# Editing a nanobody against the KH-like domain of Der

The target was the KH-like domain of the GTPase Der from Mesoplasma florum: KKIKTSVFNEVLNKAQLINPAPNFNGGRLKIYYGAQVEAYLPTFVLFVNNPDYVHFSYKRFLENQIRLQFGFEGVPMSIIFRERK

The starting binder was a 124-residue nanobody: QVQLQESGGGLVQPGSSLRLSCAASGFAFSDYSMHWVRQAPGKGPEWVSYISDNGGTILYATSVKGRFSISRDNPSKTLYLQMNSLRPEDSAVYYCAAFKFYVEDNKILQTKYRGQGTQVTVSS

The predicted pose of the binder on its target:
């Protein structure tokens, strides 16, 4: 199952409006954009201001939002956070 | 010059354990997330397990969760798969694969490598 990058980013933006990321490790996570990449399991790369700002509970929230919009129920997924400036 | 070499496969009885190794060279192993994938004859590849570059995230396929354990040792550039309570349906060629993702000009690019595989056969 392949999700168009534009649709994926609409979901990411909506998720951040519903539940803004908390301050963590000295800052607040900002997600600039993301995409699904080709891999052996559903894999999403998110480009952020600082990966150290990702709280575990916020990662779970993002996973849940992806599952809600696109399915993948019962299937492990990978979310990779990379710094982008 | 990039190399991924799996080892540790063999013929074992149901209920046995095996430990697979994947030795890496020719690339910055610690920058790559790692996967185990298996393929039985006449079937498509089946993803087995994932471990992130620093080891902080580990995932398993439902069919192996609780029986298999993935680990990595970045200083020795080695990936492992401990397989316990083996069943005949675990028989396959097991491959390790390495993935790295990065951004260039707002495009997501990837580098990926896969080994040649090691045969695991579980039969009475």
């Amino acid at each position: 199952k392949k999700i168009k990058t534009s649709v994926f980013n609409e979901v990411l933006n909506k998720a951040q409006l519903i539940n803004p990321a908390p301050n963590f490790n000295g800052g607040r996570l900002k997600i600039y954009y993301g995409a699904q990449v080709e891999a052996y399991l559903p894999t999403f790369v998110l480009f952020v201001n600082n990966p150290d700002y990702v709280h575990f509970s916020y990662k779970r929230f993002l996973e849940n939002q992806i599952r809600l919009q696109f399915g993948f129920e019962g299937v492990p997924m990978s979310i990779i956070f990379r710094e982008r400036k | 010059q990039v190399q991924l070499q799996e080892s540790g496969g063999g013929l074992v009885q149901p209920g046995s354990s095996l430990r697979l190794s994947c030795a890496a060279s020719g690339f910055a192993f610690s920058d790559y997330s790692m996967h185990w994938v298996r393929q039985a004859p006449g079937k498509g590849p089946e993803w087995v397990s994932y471990i992130s570059d620093n080891g902080g995230t580990i995932l398993y396929a439902t069919s192996v969760k609780g029986r298999f354990s993935i680990s990595r040792d970045n200083p020795s550039k080695t990936l492992y798969l401990q397989m316990n309570s083996l069943r005949p349906e675990d028989s396959a060629v097991y491959y390790c694969a390495a993935f790295k993702f990065y951004v260039e000009d707002n495009k997501i690019l990837q580098t990926k490598y896969r080994g040649q595989g090691t045969q695991v056969t579980v039969s009475s």

Residues are numbered sequentially along each chain, not by an antibody scheme. Every structure here, and every gain, loss or tie, was computed rather than measured.

The site spanned target strands bearing Val45, Phe47, Ser78, Ile80 and Arg82, loops bearing Val37 through Leu41 and Pro76, and a helix bearing Lys59. The nanobody met it with its three variable loops, CDR1 to CDR3, and part of its framework. Each candidate made one edit to the binder and was compared with the parent, the best design up to that point.

## Candidate 1: His35Leu

His35, in CDR1, rested against target Tyr40. With His35Leu, the binder's predicted hold on the target loosened. The candidate could not be placed reliably on the target, so its contacts were unknown. A branched aliphatic group may be a poorer partner for Tyr40 than a flat ring. Histidine stayed.

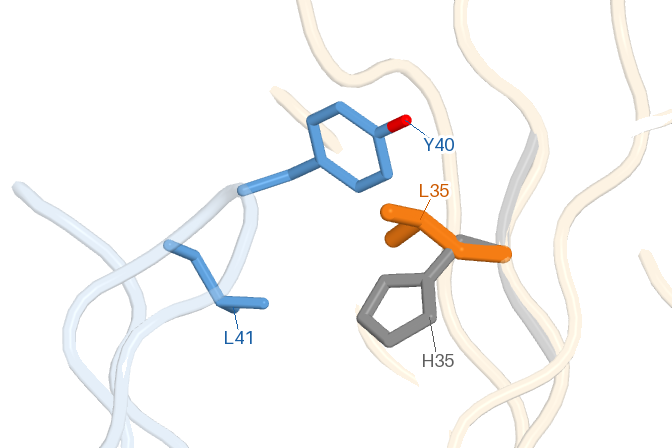
His35Leu is laid onto the parent's pose near target Tyr40 and Leu41, with the old side chain gray, the new one orange and target residues blue. Here and below, any dashes link polar atoms that lie close in one sampled model; the text goes by what most predictions agree on, which may be fewer bonds.

## Candidate 2: Phe101Pro

Phe101, in CDR3, lay against target Val37, Val45 and Ile80. For Phe101Pro, the computed binding verdict was unfavorable. No trustworthy arrangement of the complex emerged. Proline removes a broad hydrophobic surface and constrains the backbone, and either change could have mattered. The edit was dropped.

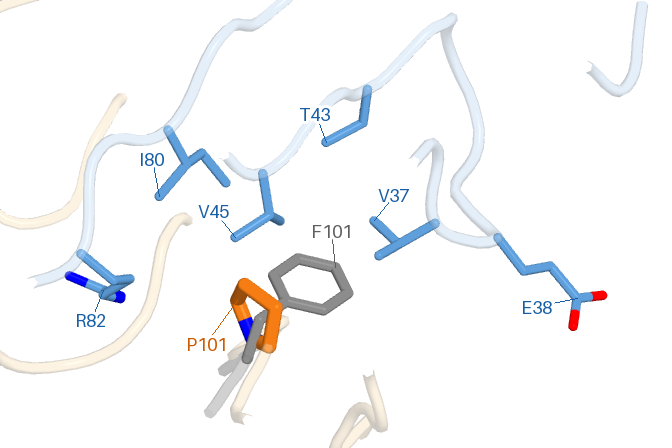
Phe101Pro is shown with target Val37, Thr43, Val45 and Ile80.

## Candidate 3: Leu59Ile

Leu59, in CDR2, touched target Pro76 and Ser78. Leu59Ile rendered the binder neither more nor less potent in predicted binding. Isoleucine kept both contacts and also reached target Leu41. The two hydrophobic isomers apparently served equally well, so an extra contact need not bring a gain. Leucine stayed.

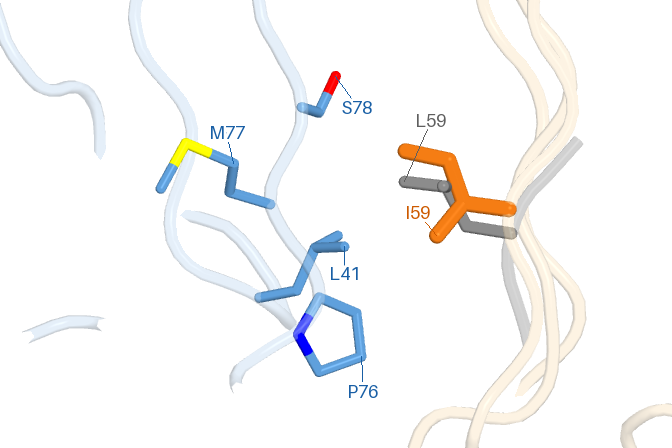
Leu59Ile is shown beside target Leu41, Pro76 and Ser78.

## Candidate 4: Gln110Tyr

Gln110, in CDR3, only grazed target Glu38. Carrying Gln110Tyr, the modelled complex appeared less stable than the parent's. Its geometry was uncertain, but a bulky ring may fit beside this acidic residue less easily than a flexible amide. Glutamine was kept.

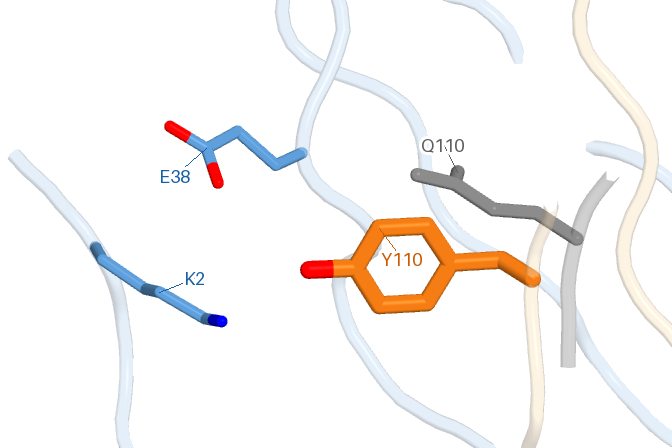
Gln110Tyr is shown with target Lys2 and Glu38.

## Candidate 5: Asn106Met

Asn106, in CDR3, formed a hydrogen bond with target Arg84. With Asn106Met, the predicted hold was essentially unchanged. Methionine instead leaned on target Tyr33 and made a backbone hydrogen bond to it. The lost and gained interactions may have roughly cancelled, and the parent was retained.

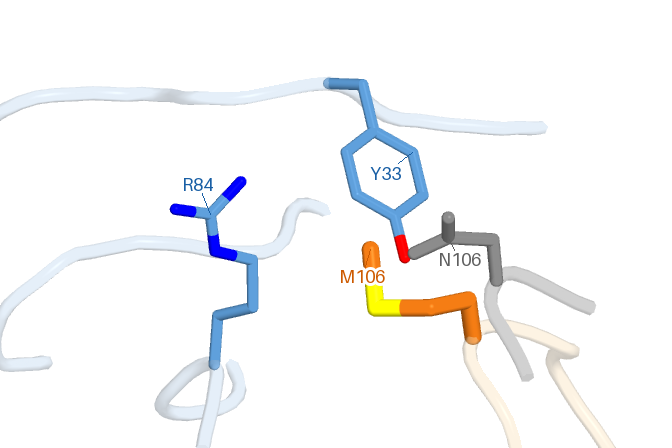
Asn106Met is shown with target Tyr33 and Arg84.

## Candidate 6: Thr57Glu

Thr57, in CDR2, was hydrogen-bonded to Lys59 on the target's helix. For Thr57Glu, the computed binding verdict was favorable. Glutamate formed a salt bridge with that lysine, while also coming near the like charge of target Glu63. The attraction presumably outweighed the repulsion. This candidate became the parent.

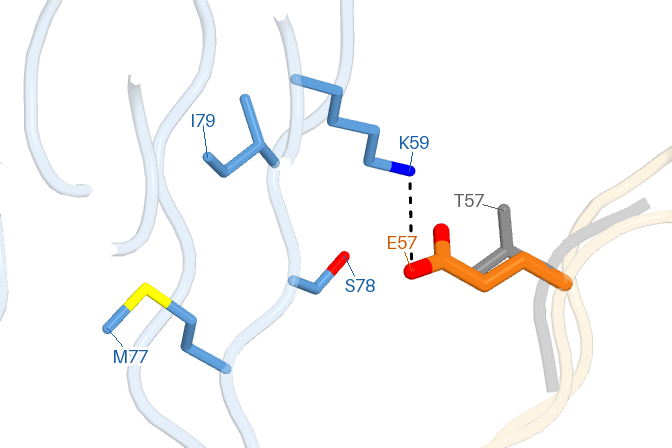
Thr57Glu is shown near target Lys59, Met77 and Ser78.

## Candidate 7: Phe101Met

In the new parent, Phe101 contacted target Val37, Thr43, Val45 and Ile80, with a backbone hydrogen bond to Arg82. Phe101Met was predicted to render the binder far less potent at binding, and no dependable pose was found. Methionine is hydrophobic, but its thin, flexible chain probably could not cover this patch as a ring did. Phenylalanine stayed.

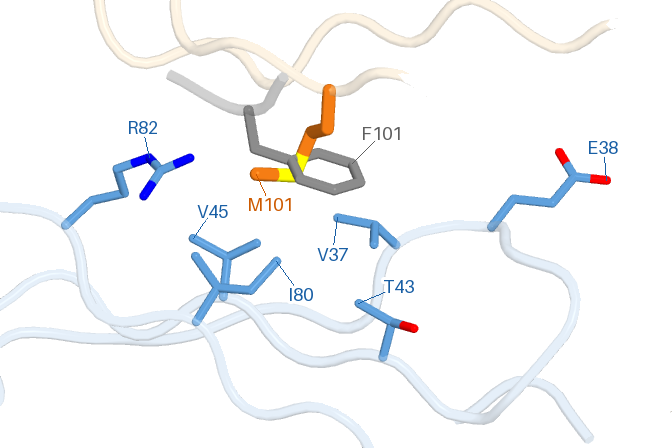
Phe101Met is shown with target Val37, Thr43, Val45, Ile80 and Arg82.

## Candidate 8: Ala97Phe

Ala97, at the base of CDR3, sat against target Tyr40. Carrying Ala97Phe, the modelled complex appeared far less stable than the parent's, and the binder's position was unresolved. Several binder residues already surrounded Tyr40, so there was probably room for a methyl group but not another ring. Alanine was kept.

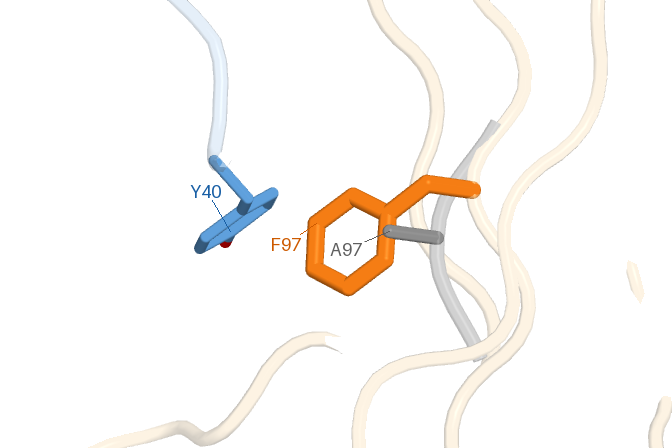
Ala97Phe is shown beside target Tyr40.

## Candidate 9: Val103Phe

Val103, in CDR3, touched target Phe47. With Val103Phe, the predicted hold stayed about the same. The ring kept that contact and extended to target Tyr33 and Arg84. The wider reach brought no clear benefit, for reasons the contacts did not reveal. Valine remained.

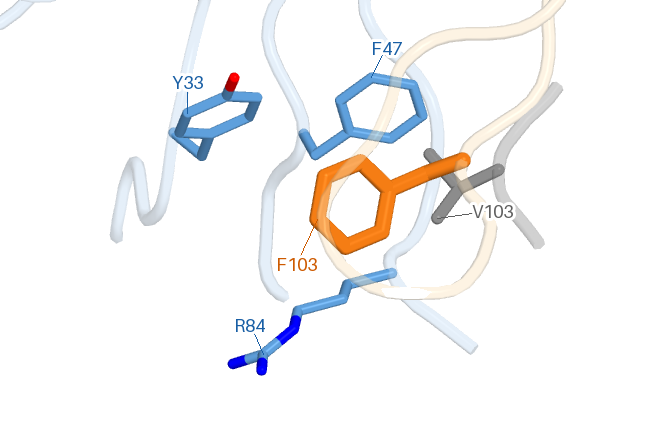
Val103Phe is shown with target Tyr33, Phe47 and Arg84.

## Candidate 10: Leu59Asn

In this parent, Leu59 of CDR2 rested on target Pro76. For Leu59Asn, the computed binding verdict was strongly unfavorable, and the model gave no reliable placement. Asparagine resembles leucine in shape but is polar. Since isoleucine had been tolerated, hydrophobic character was probably what this position needed. The edit was discarded.

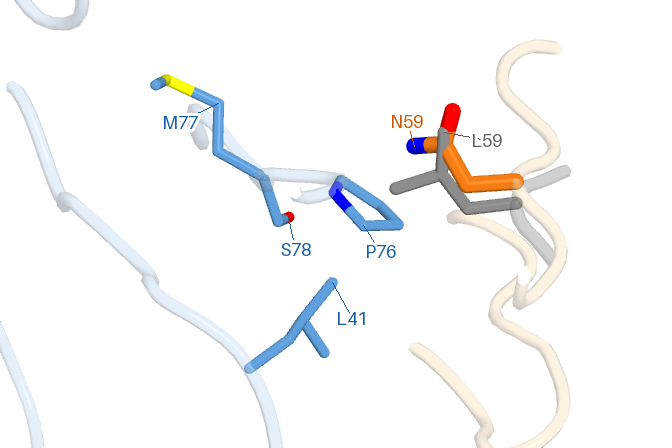
Leu59Asn is shown near target Leu41, Pro76 and Ser78.

## Candidate 11: Tyr102Thr

Tyr102, in CDR3, had no consistent contact with the target. Tyr102Thr rendered the binder less potent in predicted binding. Threonine made no consistent contact either, but binder Ala97 lost touch with target Tyr40, while binder Gln110 gained a hydrogen bond to the backbone of target Glu38. The tyrosine may have helped indirectly by shaping the loop, and it was kept.

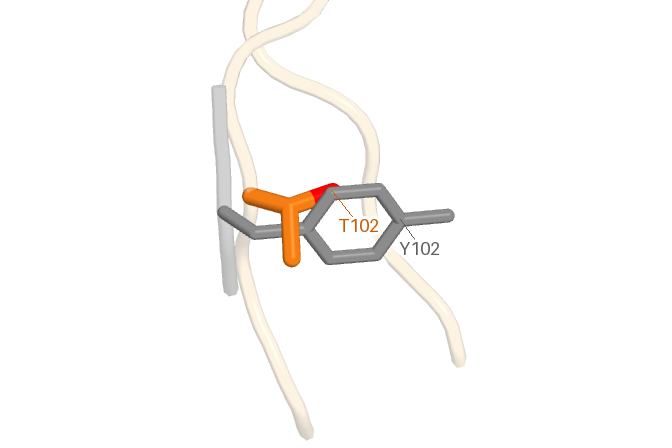
Tyr102Thr is shown with no target residue close enough to draw.

## Candidate 12: Tyr50Phe

Tyr50, in CDR2, only brushed target Ser78 in this parent, although the two had shared a hydrogen bond in the starting design. Carrying Tyr50Phe, the modelled complex appeared less stable than the parent's. Phenylalanine brushed Ser78 too, so the contacts did not explain the difference. Loss of the hydroxyl, and with it a possible hydrogen bond, was a plausible cause. Tyrosine stayed.

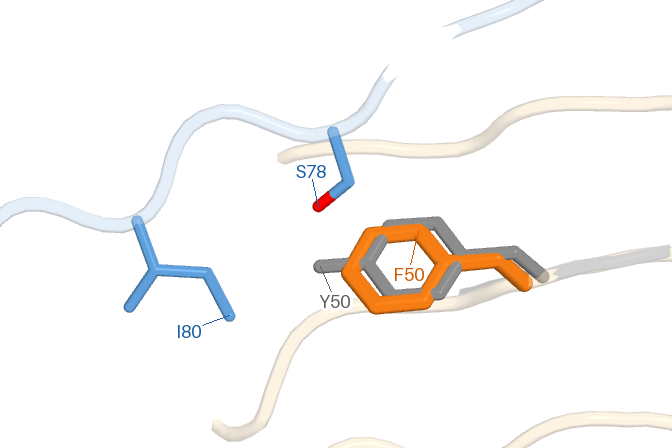
Tyr50Phe is shown with target Ser78 and Ile80.

## Candidate 13: Phe101Ile

Phe101 still covered target Val37, Thr43, Val45 and Ile80 and made its backbone hydrogen bond to Arg82. With Phe101Ile, the predicted hold loosened sharply, and the pose was indeterminate. Proline, methionine and isoleucine had now all fallen short, suggesting that this patch needed a broad, flat ring as well as hydrophobicity. The parent was unchanged.

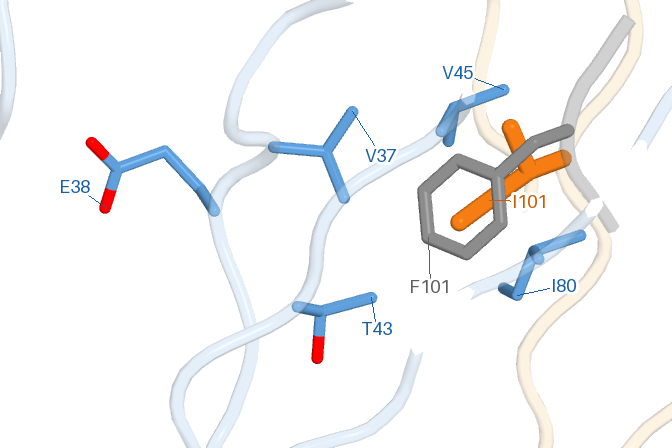
Phe101Ile is shown with target Val37, Thr43, Val45 and Ile80.

## Candidate 14: His35Tyr

His35 of CDR1 still lay against target Tyr40. For His35Tyr, the computed binding verdict was strongly favorable. Tyrosine kept that contact and added target Leu41. CDR3 contacts shifted too: binder Asn106 gained a backbone hydrogen bond to target Tyr33, and binder Ile108 exchanged target Phe47 for Tyr33 and Gly34.

Read alongside His35Leu, this suggested that an aromatic ring suited the position and that a larger one filled it better, though the CDR3 changes may also have contributed. This candidate, carrying Glu57 and Tyr35, became the parent.

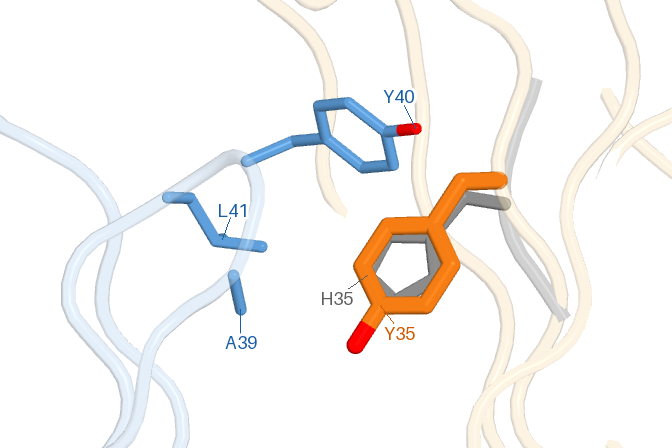
His35Tyr is shown beside target Ala39, Tyr40 and Leu41.

## Candidate 15: Val103Leu

Val103 now touched target Phe47 and Arg84 and shared a backbone-to-backbone hydrogen bond with Lys85. Val103Leu was predicted to render the binder less potent at binding. Leucine added target Tyr33 but lacked the Lys85 bond. Binder Ile108 regained target Phe47 and lost Gly34, binder Phe101 lost target Thr43, and binder Asn106 lost its bond to target Tyr33.

Size alone was an unlikely cause, because phenylalanine had been tolerated in an earlier parent. Leucine may instead have disturbed the loop's new arrangement. Valine stayed.

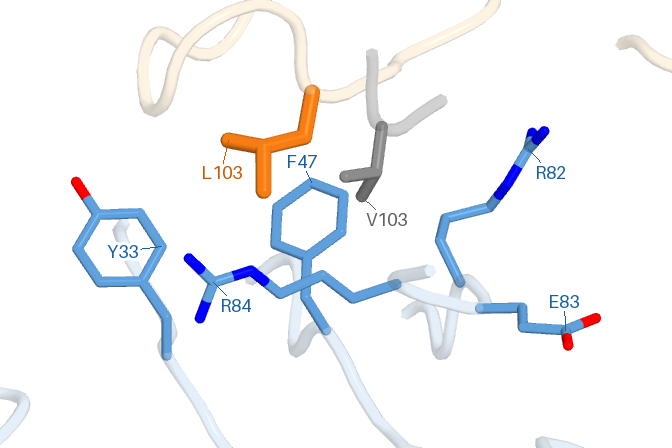
Val103Leu is shown with target Tyr33, Phe47 and Arg84.

## Candidate 16: Lys112Arg

Lys112, in CDR3, formed a salt bridge with target Glu38. Carrying Lys112Arg, the modelled complex appeared far less stable than the parent's, with no convincing bound arrangement. The positive charge was preserved, so arginine's bulkier tip or different bonding geometry may have been responsible. Lysine was kept.

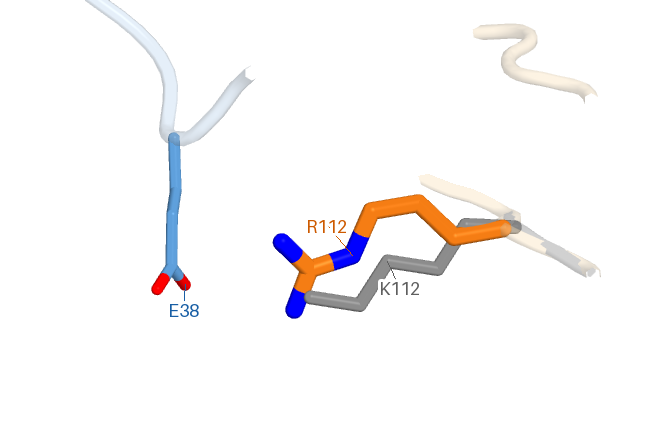
Lys112Arg is laid onto the parent's pose beside target Glu38.

## Candidate 17: Ser33Val

The binder's Ser33, in CDR1, made no persistent target contact. With Ser33Val, the predicted hold tightened. Valine just reached target Ile80, a contact too faint to explain the gain with certainty. Replacing a hydroxyl with nonpolar surface may have suited the edge of the hydrophobic patch. This candidate became the parent.

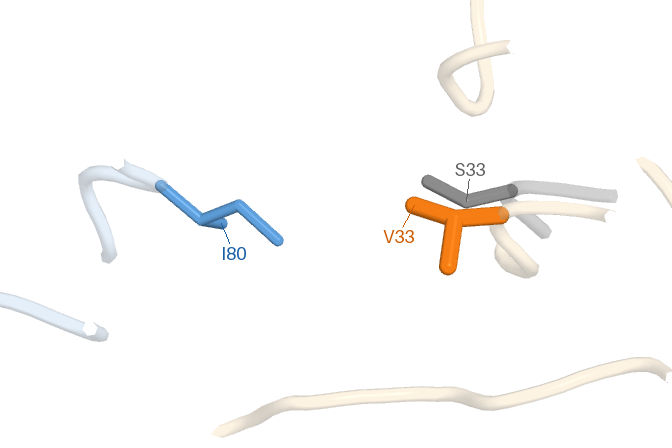
Ser33Val is shown near target Ile80.

## Candidate 18: Lys107Asp

Lys107, in CDR3, made glancing contact with target Tyr33. For Lys107Asp, the computed binding verdict was neutral. Aspartate touched Tyr33 just as lightly, while a hydrogen bond to the backbone of target Glu38 passed from binder Gln110 to Lys112. The sign of the charge seemed to matter little at this peripheral position. Lysine remained.

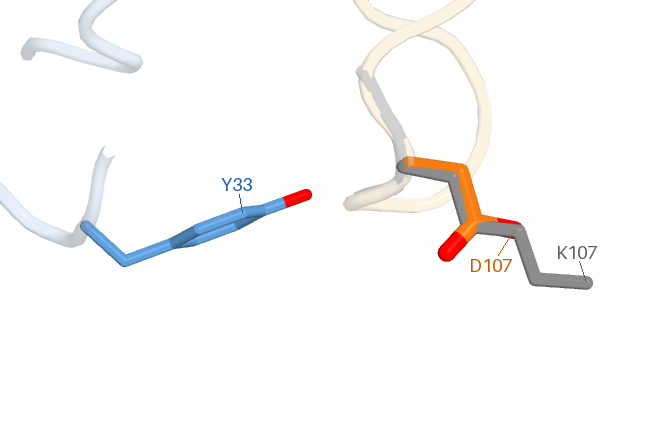
Lys107Asp is shown beside target Tyr33.

## Candidate 19: Tyr35Arg

Tyr35, in CDR1, lay against target Tyr40 and Leu41. Tyr35Arg rendered the binder far less potent in predicted binding, and its placement was unreliable. A flexible, charged side chain was probably costly to bury against these residues, consistent with a preference for an aromatic ring here. Tyrosine stayed.

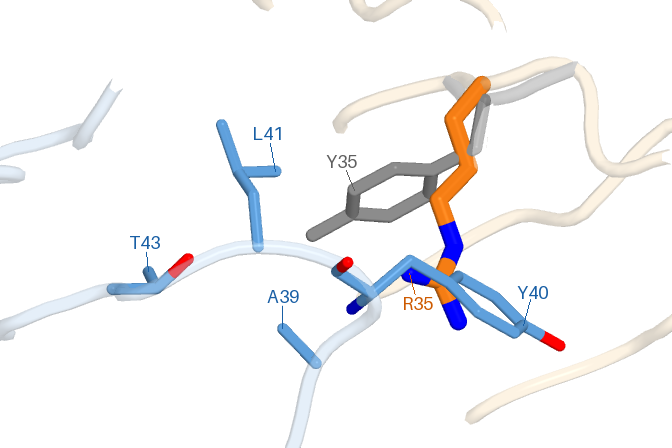
Tyr35Arg is laid onto the parent's pose near target Ala39, Tyr40, Leu41 and Thr43.

## The resulting design

The best design overall was candidate 17, which carried Ser33Val, His35Tyr and Thr57Glu. Its predicted binding was far better than the starting design's, and its interface was modelled with confidence.

Its sequence was: QVQLQESGGGLVQPGSSLRLSCAASGFAFSDYVMYWVRQAPGKGPEWVSYISDNGGEILYATSVKGRFSISRDNPSKTLYLQMNSLRPEDSAVYYCAAFKFYVEDNKILQTKYRGQGTQVTVSS

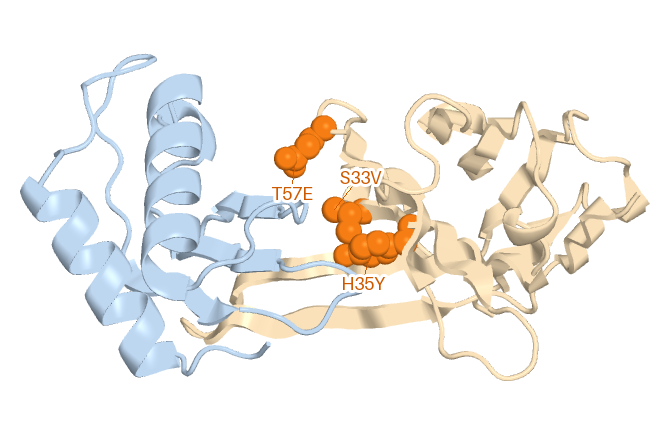
The whole complex is shown with the target pale blue, the binder pale orange and the side chains from Ser33Val, His35Tyr and Thr57Glu as orange spheres.

## What this target wants from a binder

The predictions favored two largely hydrophobic anchors. In one, binder Tyr35, Val37, Trp47, Ala97 and Phe99 surrounded target Tyr40. Tyrosine was the best residue tried at 35, and small alanine was preferred to phenylalanine at 97; the other three were never varied. Nearby, binder position 59 favored leucine or isoleucine against target Pro76. In the other anchor, the ring of binder Phe101 covered target Val37, Thr43, Val45 and Ile80, with binder Val33 at the margin.

Around these anchors, the predictions favored matched charges: binder Glu57 with target Lys59, and binder Lys112 with target Glu38. Binder Asp53 also paired with target Arg82, though it was never edited. The models further favored keeping the binder's Tyr50 hydroxyl near target Ser78, along with Tyr102, Val103 and Gln110 in CDR3. Binder positions 106 and 107 each tolerated the one alternative tried.

The changes to avoid, as predicted, were removing the aromatic ring at binder position 35 or 101, crowding 97, making 59 polar, and assuming that a conservative swap such as Lys112Arg or Val103Leu would be harmless.